# Mutating a minibinder against a PadR family regulator

The starting design was a 67-residue minibinder of three helices, set against a largely helical surface of a PadR family transcriptional regulator from Paenibacillus.

Target sequence: MNIQNVILGFLLDGPMTGYDLKGKFDESVSYFFEATFSGIYPALRKMESEGLVIKEVLLQEGKPNKNVFAITDKGRTAFADYLASPVAQSVQRSDLLLRIFFGSHCSEEQIVKWLTQEQARLQDGLAHLLAMQEALLKDPETDPFRLKTLSFGMEQLRLSLQWIDNELSNHPQGDNRHDR

Starting binder sequence: SGDDLLLSWQLLLRGSPEELIEYSREMVRKYRRRIANGEGSLERNERRLEVAEAMLEGFQAIARAKQ

In silico complex, binder last:
């Protein structure tokens, strides 16, 4: 199960509470899974019963006890087996492309509006990814593999912007032409 | 690990500019508090604070440019 592999991957860096793991899911992987993250605590219980993780209860004076999960040797083996398996085929979804697919039912003005809105969104996204990259490069211990996934996202946005620019060049706005 | 400040590039694209600024502020507050309380490695927390501050400044600059 993909959620178990993600939990194992995070726990390779050290023990974490379920709250810490939920925070990492919300920050790192929500767009890779369409499954609900409400399943993280049920997944931890199942993984504990399967011996993939162990739970340690930390006693806290005047506070609720704290459950800390750590990966086991069996969990490390399961994650290694996952990495050795073939890479699963990914599914890509695009509402923009779905609408364009039905473009024979749409006006040119409507299509240009969608493309212009998407262009602005992707330009903003690329600016934010550049700012994140610059910030991360200030720490020489930043994980280079995380930087590789960021670089992929930037190139994907650049490719999409190039395509949109080409499509918009075929549909100029503000032309008061009377030709047929 | 130094990865606590790393956001997935896809997660960044999900967030509004205001949400990204607030996440960065929370990270700055987190590492300032850890340094003040002597929690964890001072050196690591100082590096993470510097990254969080740079992200905050970058995201704020993008927001200002759109006004």
């Amino acid at each position: 199960m993909n959620i178990q592999n993600v939990i194992l991957g995070f726990l390779l860096d050290g023990p974490m509470t379920g709250y810490d793991l939920k925070g990492k899911f919300d920050e790192s992987v929500s767009y890779f899974f369409e499954a609900t993250f409400s399943g993280i605590y049920p997944a931890l219980r199942k993984m504990e019963s399967e011996g993939l993780v162990i739970k340690e209860v930390l006693l806290q004076e005047g506070k609720p006890n704290k459950n800390v999960f750590a990966i086991t040797d069996k969990g490390r083996t399961a994650f290694a087996d996952y990495l050795a398996s073939p890479v699963a085929q990914s599914v890509q979804r695009s509402d923009l492309l779905l609408r364009i697919f039905f473009g024979s039912h749409c006006s040119e003005e409507q299509i240009v509006k969608w493309l212009t809105q998407e262009q602005a969104r992707l330009q903003d996204g690329l600016a934010h990814l550049l700012a994140m990259q610059e910030a991360l490069l200030k720490d020489p211990e930043t994980d280079p593999f995380r930087l590789k996934t960021l670089s992929f996202g930037m190139e994907q946005l650049r490719l999409s912007l190039q395509w949109i620019d080409n499509e918009l060049s075929n549909h100029p706005q503000g032309d008061n032409r009377h030709d047929r | 690990s130094g990865d606590d400040l790393l956001l997935s590039w896809q997660l960044l694209l999900r967030g509004s500019p205001e949400e990204l600024i607030e996440y960065s502020r929370e990270m700055v507050r987190k590492y300032r508090r850890r340094i003040a309380n002597g929690e964890g490695s001072l050196e690591r927390n100082e590096r993470r604070l510097e990254v969080a501050e740079a992200m905050l400044e970058g995201f704020q600059a993008i927001a200002r440019a759109k006004q």

All structures and binding outcomes described here were predicted by computer rather than measured.

In the binder's first helix, Trp9 lay among target Leu129, Thr149, Leu150, Phe152 and Gly153, and binder Leu12 and Leu13 extended this nonpolar contact. The third helix laid Val51, Ala54, Met55, Phe59 and Ile62 along the target between Ala127 and Lys138. Salt bridges joined binder Asp4 to target Lys24, binder Arg47 to target Asp139 and Glu141, and binder Lys66 to target Asp124.

Each mutant was made from, and compared with, the best design so far, called the reference. The starting design was the first reference.

## 1. Leu7Met + Ser8Ala + Phe59Tyr

For the Leu7Met + Ser8Ala + Phe59Tyr mutant, predicted affinity fell relative to the reference. Binder loop residues Leu7 and Ser8 had only grazed target Met132 and Glu27, respectively, whereas Phe59 in the third helix had rested against target His128 and Ala131. A tyrosine hydroxyl may have fitted poorly there, but the mutant could not be placed reliably on the target, and no single mutation could be blamed.

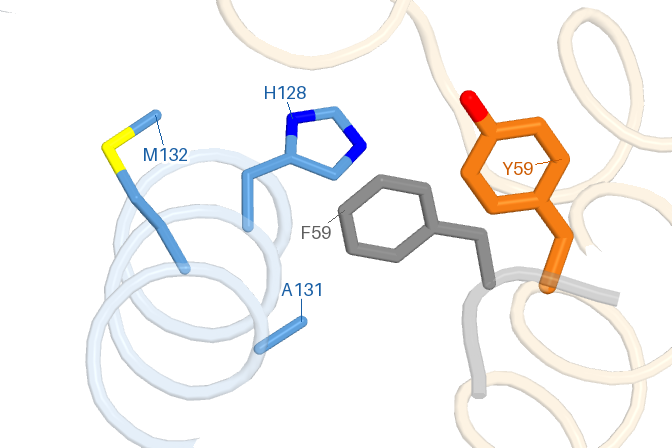
Phe59Tyr is shown with the old side chain in gray, the new one in orange, and target His128, Ala131 and Met132 in blue. In every panel, a dashed line is a polar contact in that particular model; the text follows the consensus of the predictions, so the two can differ.

## 2. Ser8Phe + Trp9Phe + Leu11Phe

With Ser8Phe + Trp9Phe + Leu11Phe, predicted binding weakened, and the binder's position became uncertain. Binder Trp9 had formed a hydrogen bond to the backbone of target Thr149, which a phenylalanine side chain cannot do. The other mutations put large rings where binder Ser8 and Leu11 had brushed target Glu27. Either lost bonding or crowding could have contributed.

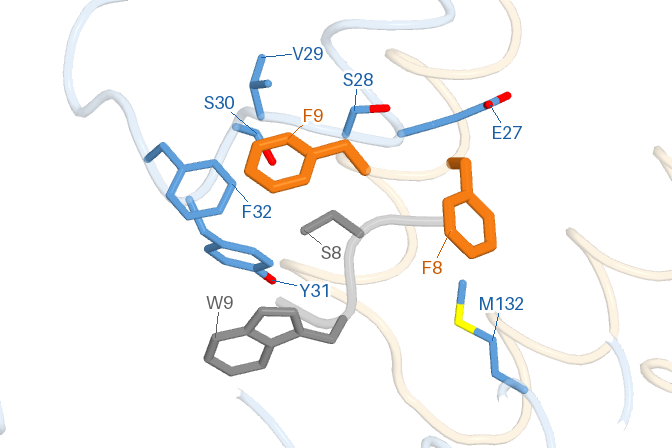
Trp9Phe and Ser8Phe are overlaid on the earlier design's pose, with target Glu27 through Phe32 and Met132.

## 3. Trp9Phe + Leu12Phe + Arg14Asp

The Trp9Phe + Leu12Phe + Arg14Asp mutant appeared, by prediction, to have lower affinity than the reference. All three mutations lay in the first helix. They shrank the ring at position 9, enlarged a leucine that had fitted against target Leu129 and Met132, and reversed the charge of an arginine with no consistent target partner. No dependable complex emerged, and their effects could not be separated.

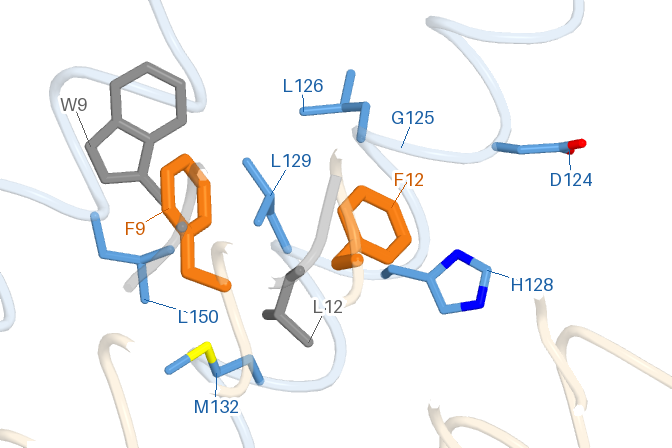
Trp9Phe and Leu12Phe are superimposed on the earlier design's pose, near target His128, Leu129, Met132 and Leu150.

## 4. Arg14Pro

With Arg14Pro in place, the binder was predicted to underperform the reference and had no well-defined seat on the target. Binder Arg14 had made no lasting contact, so the contacts did not explain the loss. Proline lacks a backbone amide hydrogen and may have distorted the end of the first helix.

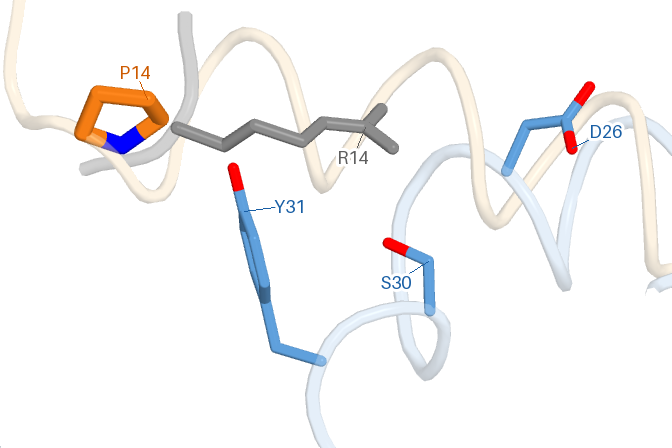
Arg14Pro is overlaid on the earlier design's pose, with target Asp26, Ser30 and Tyr31.

## 5. Lys66Tyr

Lys66Tyr was predicted to be detrimental to binding relative to the reference. Near the end of the third helix, binder Lys66 had leaned on target Asp124 and formed a salt bridge with it. Neutral tyrosine cannot replace that charge pairing, a plausible reason for the loss, although the mutant's placement was too uncertain to confirm it.

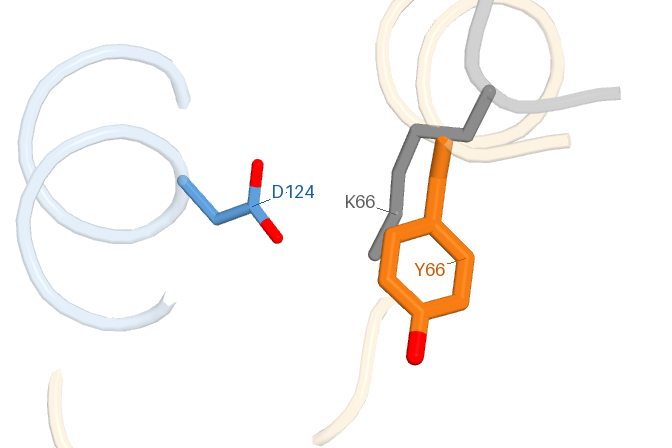
Lys66Tyr is laid onto the earlier design's pose beside target Asp124.

## 6. Asp3Ile + Leu11Pro + Leu20Gly

For the Asp3Ile + Leu11Pro + Leu20Gly mutant, computed affinity dropped below that of the reference, and no reliable arrangement was found. Binder loop residue Asp3 had touched target Arg146 but also sat near the like charge of target Asp143. Any relief of that repulsion may have been outweighed by proline in the first helix and glycine in the second, both poor helix formers. Glycine also removed the side chain that had met target His128.

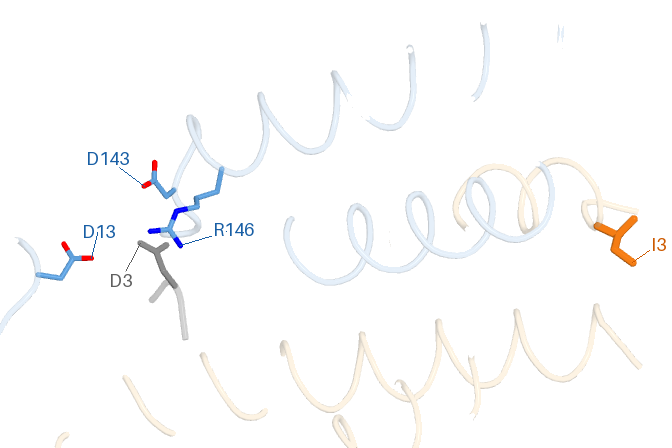
Asp3Ile is superimposed on the earlier design's pose, with target Asp13, Asp143 and Arg146.

## 7. Arg14Ser

With Arg14Ser, modelled binding weakened, and the starting design remained the reference. The complex was poorly defined, and again no lost contact accounted for the result. Serine, like proline, favors helices less than arginine does, so both single mutations here may have unsettled the binder's first helix.

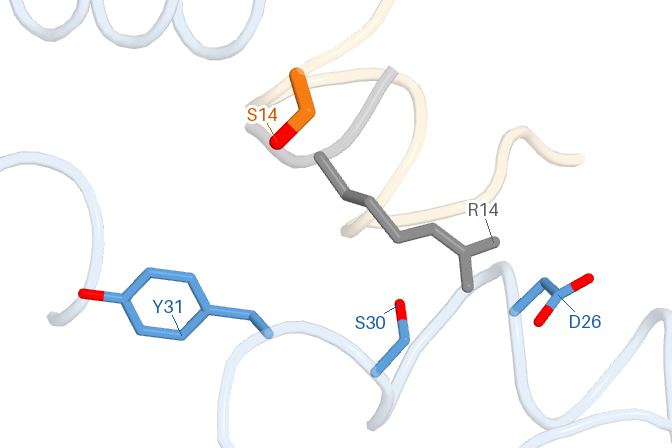
Arg14Ser is shown with target Asp26, Ser30 and Tyr31.

## 8. Gly15Met

The Gly15Met mutant's predicted affinity was far higher than that of the reference, and the mutation was carried forward. In the loop after the first helix, binder Gly15 had skimmed target Tyr31, while Met15 found no persistent partner. Elsewhere, binder Val51 gained contact with target Asp139, and binder Trp9 lost its packing against target Thr149. These shifts did not explain so large a gain. Replacing a flexible glycine may instead have steadied the loop.

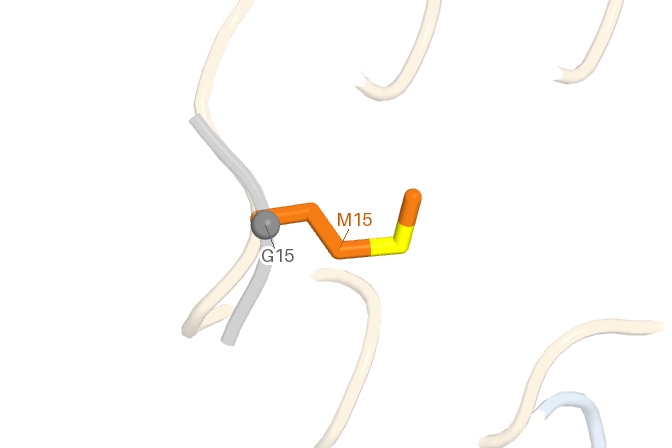
Gly15Met is shown with no target residue close enough to be drawn.

## 9. Arg14Pro + Arg44Glu + Arg47Ala

With Arg14Pro + Arg44Glu + Arg47Ala in place, the binder was predicted to fall far short of the reference and could not be positioned with confidence. In the reference, third-helix residues Arg44 and Arg47 both formed salt bridges with target Glu141, and binder Arg14 now lay against target Tyr31. The mutant removed both positive charges facing an acidic target loop and added a negative one. That probably hurt, but Arg14Pro had already been unfavorable alone.

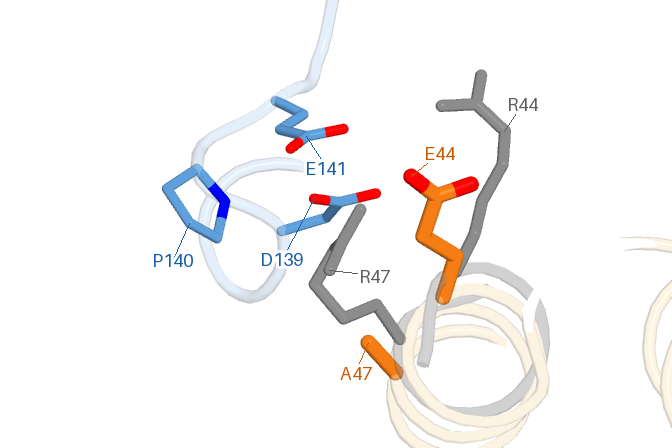
Arg47Ala and Arg44Glu are overlaid on the earlier design's pose, with target Asp139, Pro140 and Glu141.

## 10. Ser8Asp

Ser8Asp was predicted to benefit binding, and this mutant became the reference. Binder Ser8 had touched target Ser28 and shared a backbone-to-backbone hydrogen bond with target Glu27. Asp8 instead met target Val29 and Tyr31 and hydrogen-bonded to the latter's backbone. A short carboxylate is a good acceptor for backbone amides, which may explain the fit. Binder Leu12 and Leu13 also gained contacts with target His128 and Leu129, respectively, while binder Leu11 left target Glu27.

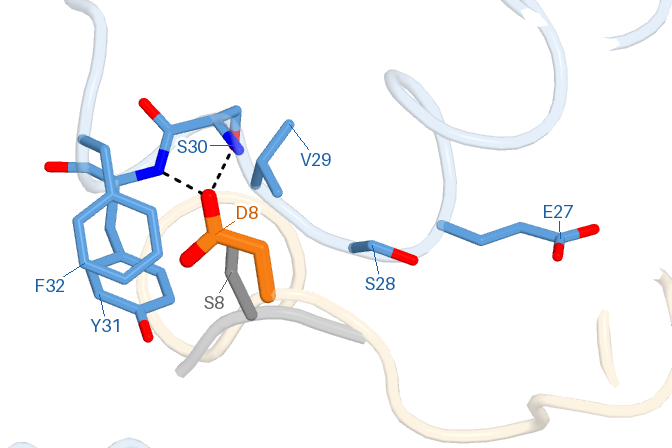
Ser8Asp is shown beside target Glu27 through Phe32.

## 11. Trp9Thr

For the Trp9Thr mutant, predicted affinity fell far below that of the reference, leaving no trustworthy placement. The indole of binder Trp9 had spanned target Leu129, Thr149, Leu150, Phe152 and Gly153, with a hydrogen bond to the Thr149 backbone. A glycine in a target helix leaves room for a broad ring, and threonine was probably much too small to fill it. This single mutation isolated the importance of the tryptophan.

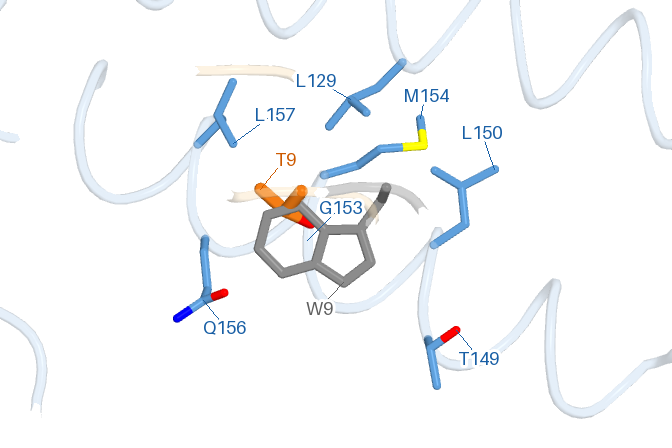
Trp9Thr is shown among target residues including Leu129, Thr149, Leu150, Gly153 and Leu157.

## 12. Asp8Phe

With Asp8Phe, computed binding weakened sharply, and the binder's orientation was unresolved. Binder Asp8 had nestled against target Val29 and Tyr31, bonding to the Tyr31 backbone. A phenyl ring offers no equivalent hydrogen bond and was plausibly too bulky for a loop position so close to the target's main chain.

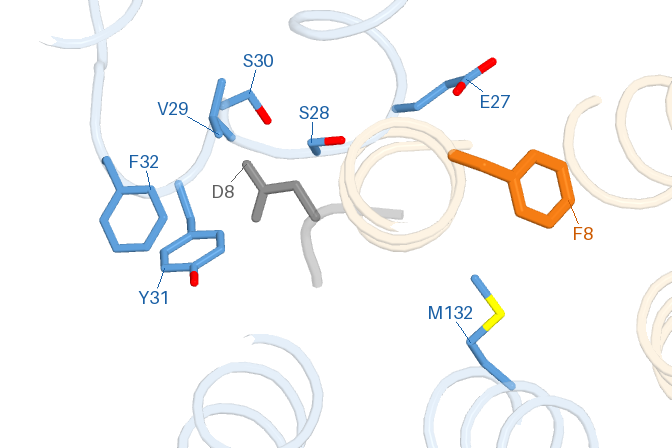
Asp8Phe is laid onto the earlier design's pose, with target Glu27 through Phe32 and Met132.

## 13. Asp8Phe + Trp9Phe + Ala61Glu

The Asp8Phe + Trp9Phe + Ala61Glu mutant appeared to have far lower predicted affinity than the reference, and it gave no credible complex. It replaced the binder residues that had bonded to the backbones of target Tyr31 and Thr149, whereas Ala61 in the third helix had lacked a regular target contact. Asp8Phe alone had caused a large loss, so little could be inferred about the other two mutations.

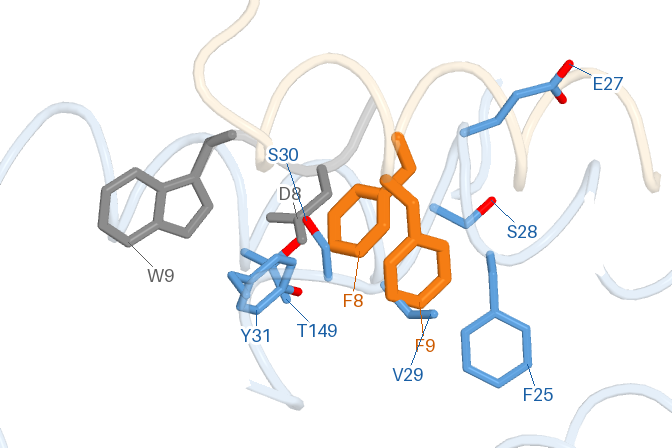
Trp9Phe and Asp8Phe are superimposed on the earlier design's pose, with target Phe25, Glu27 through Tyr31, and Thr149.

## 14. Asp8His

With Asp8His in place, the binder was predicted to underperform the reference. Binder His8 settled against target Ser28, giving up the contacts with target Val29 and Tyr31 and the backbone hydrogen bond, while binder Leu11 returned to target Glu27. The loss was milder than with phenylalanine, suggesting that a smaller, polar ring was easier to accommodate but still a poor substitute for aspartate.

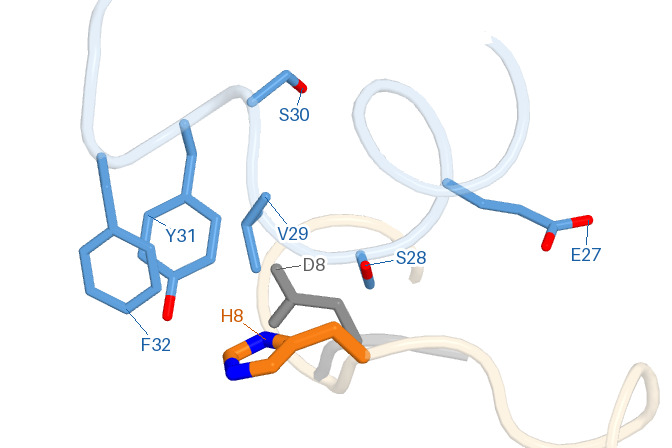
Asp8His is shown with target Glu27 through Phe32.

## 15. Gln10Phe

Gln10Phe was computed to be detrimental to binding relative to the reference. In the first helix, binder Gln10 had made only glancing contact with target Tyr31 and Phe32. Phe10 pressed against target Ser30 and Tyr31, and binder Leu11 regained target Glu27, but binder Asp8 lost its packing against Tyr31. The new ring may have competed with Asp8 for the same surface, adding one contact at the expense of a better one.

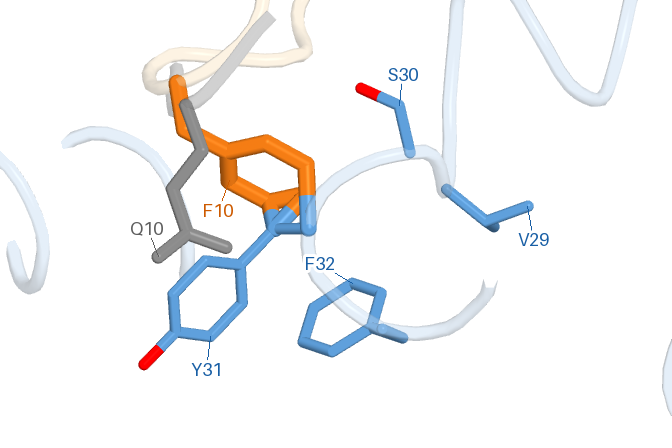
Gln10Phe is shown with target Val29, Ser30, Tyr31 and Phe32.

## 16. Leu5Met + Asp8Ser + Pro17Asp

For the Leu5Met + Asp8Ser + Pro17Asp mutant, predicted affinity rose, and it became the reference. Binder loop residue Met5, like the leucine before it, only brushed target Met132. The restored Ser8 recovered its backbone bond to target Glu27 and its contact with target Ser28. In the second helix, where Pro17 had lacked a stable partner, Asp17 hydrogen-bonded to target His128 despite the nearby like charge of target Asp124.

Neighboring contacts shifted too. Binder Leu12 exchanged packing against target His128 for a backbone hydrogen bond to it, and binder Trp9 reached target Leu157 but lost its bond to Thr149. Binder Leu11 gained target Glu27, while binder Leu13 lost target Leu129. The new bonds to His128 offered a plausible explanation, but no mutation could be credited individually.

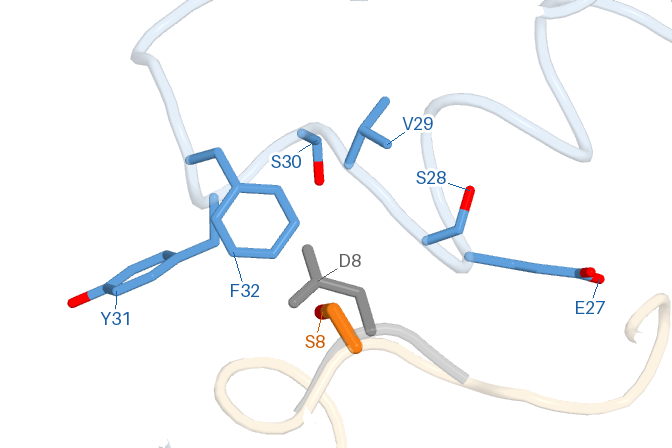
Asp8Ser is shown beside target Glu27 through Phe32.

## 17. Ser8His + Trp9His + Val51Met

With Ser8His + Trp9His + Val51Met, predicted binding weakened greatly, and no reliable complex was obtained. Binder Ser8 had adjoined target Glu27 and Ser28, and third-helix Val51 had fitted against target Ala135 and Leu136, so larger residues may have crowded either site. At position 9, the smaller, more polar histidine probably covered target Leu129, Leu150 and Leu157 poorly. That reading agreed with Trp9Thr, although the three effects were not separated.

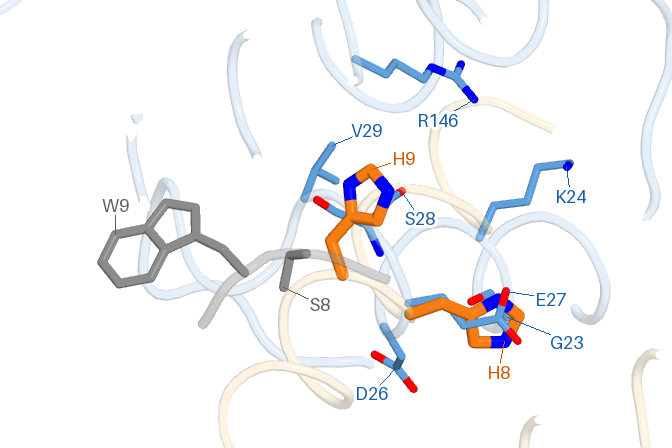
Trp9His and Ser8His are overlaid on the earlier design's pose, near target Lys24, Glu27, Ser28 and Arg146.

## The final design and what the target favors

The best design was mutant 16, which differed from the start by Leu5Met + Gly15Met + Pro17Asp. It was predicted to bind far better than the starting design, with a confidently modelled interface.

Final binder sequence: SGDDMLLSWQLLLRMSDEELIEYSREMVRKYRRRIANGEGSLERNERRLEVAEAMLEGFQAIARAKQ

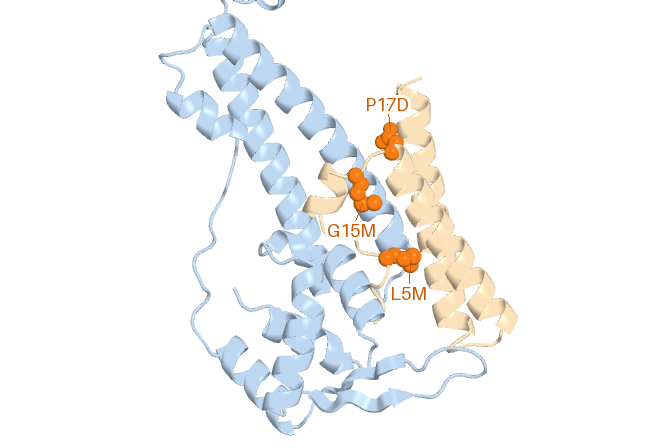
The final complex is shown with the target in pale blue, the binder in pale orange, and side chains that differ from the start as orange spheres.

The predictions favored tryptophan at binder position 9, against target Leu129, Leu150, Gly153 and Leu157, with leucines at binder positions 12 and 13 alongside. Nonpolar Val51, Ala54, Met55, Phe59 and Ile62 formed the binder's other main contact surface, although none was tested alone. At the edges, the favored design paired binder Lys66 with target Asp124 and binder Arg47 with target Asp139 and Glu141.

The predictions also preferred arginine to proline or serine at binder position 14, and strongly preferred methionine to glycine at 15. Position 8 suited a small polar residue: aspartate beat serine in a direct comparison, though the best design combined serine with Met5 and with Asp17, a hydrogen-bond partner for target His128. The changes to avoid, by these predictions, were shrinking binder Trp9, placing rings at position 8 or phenylalanine at 10, putting proline in the first helix, and removing positive charges that faced the target's acidic residues.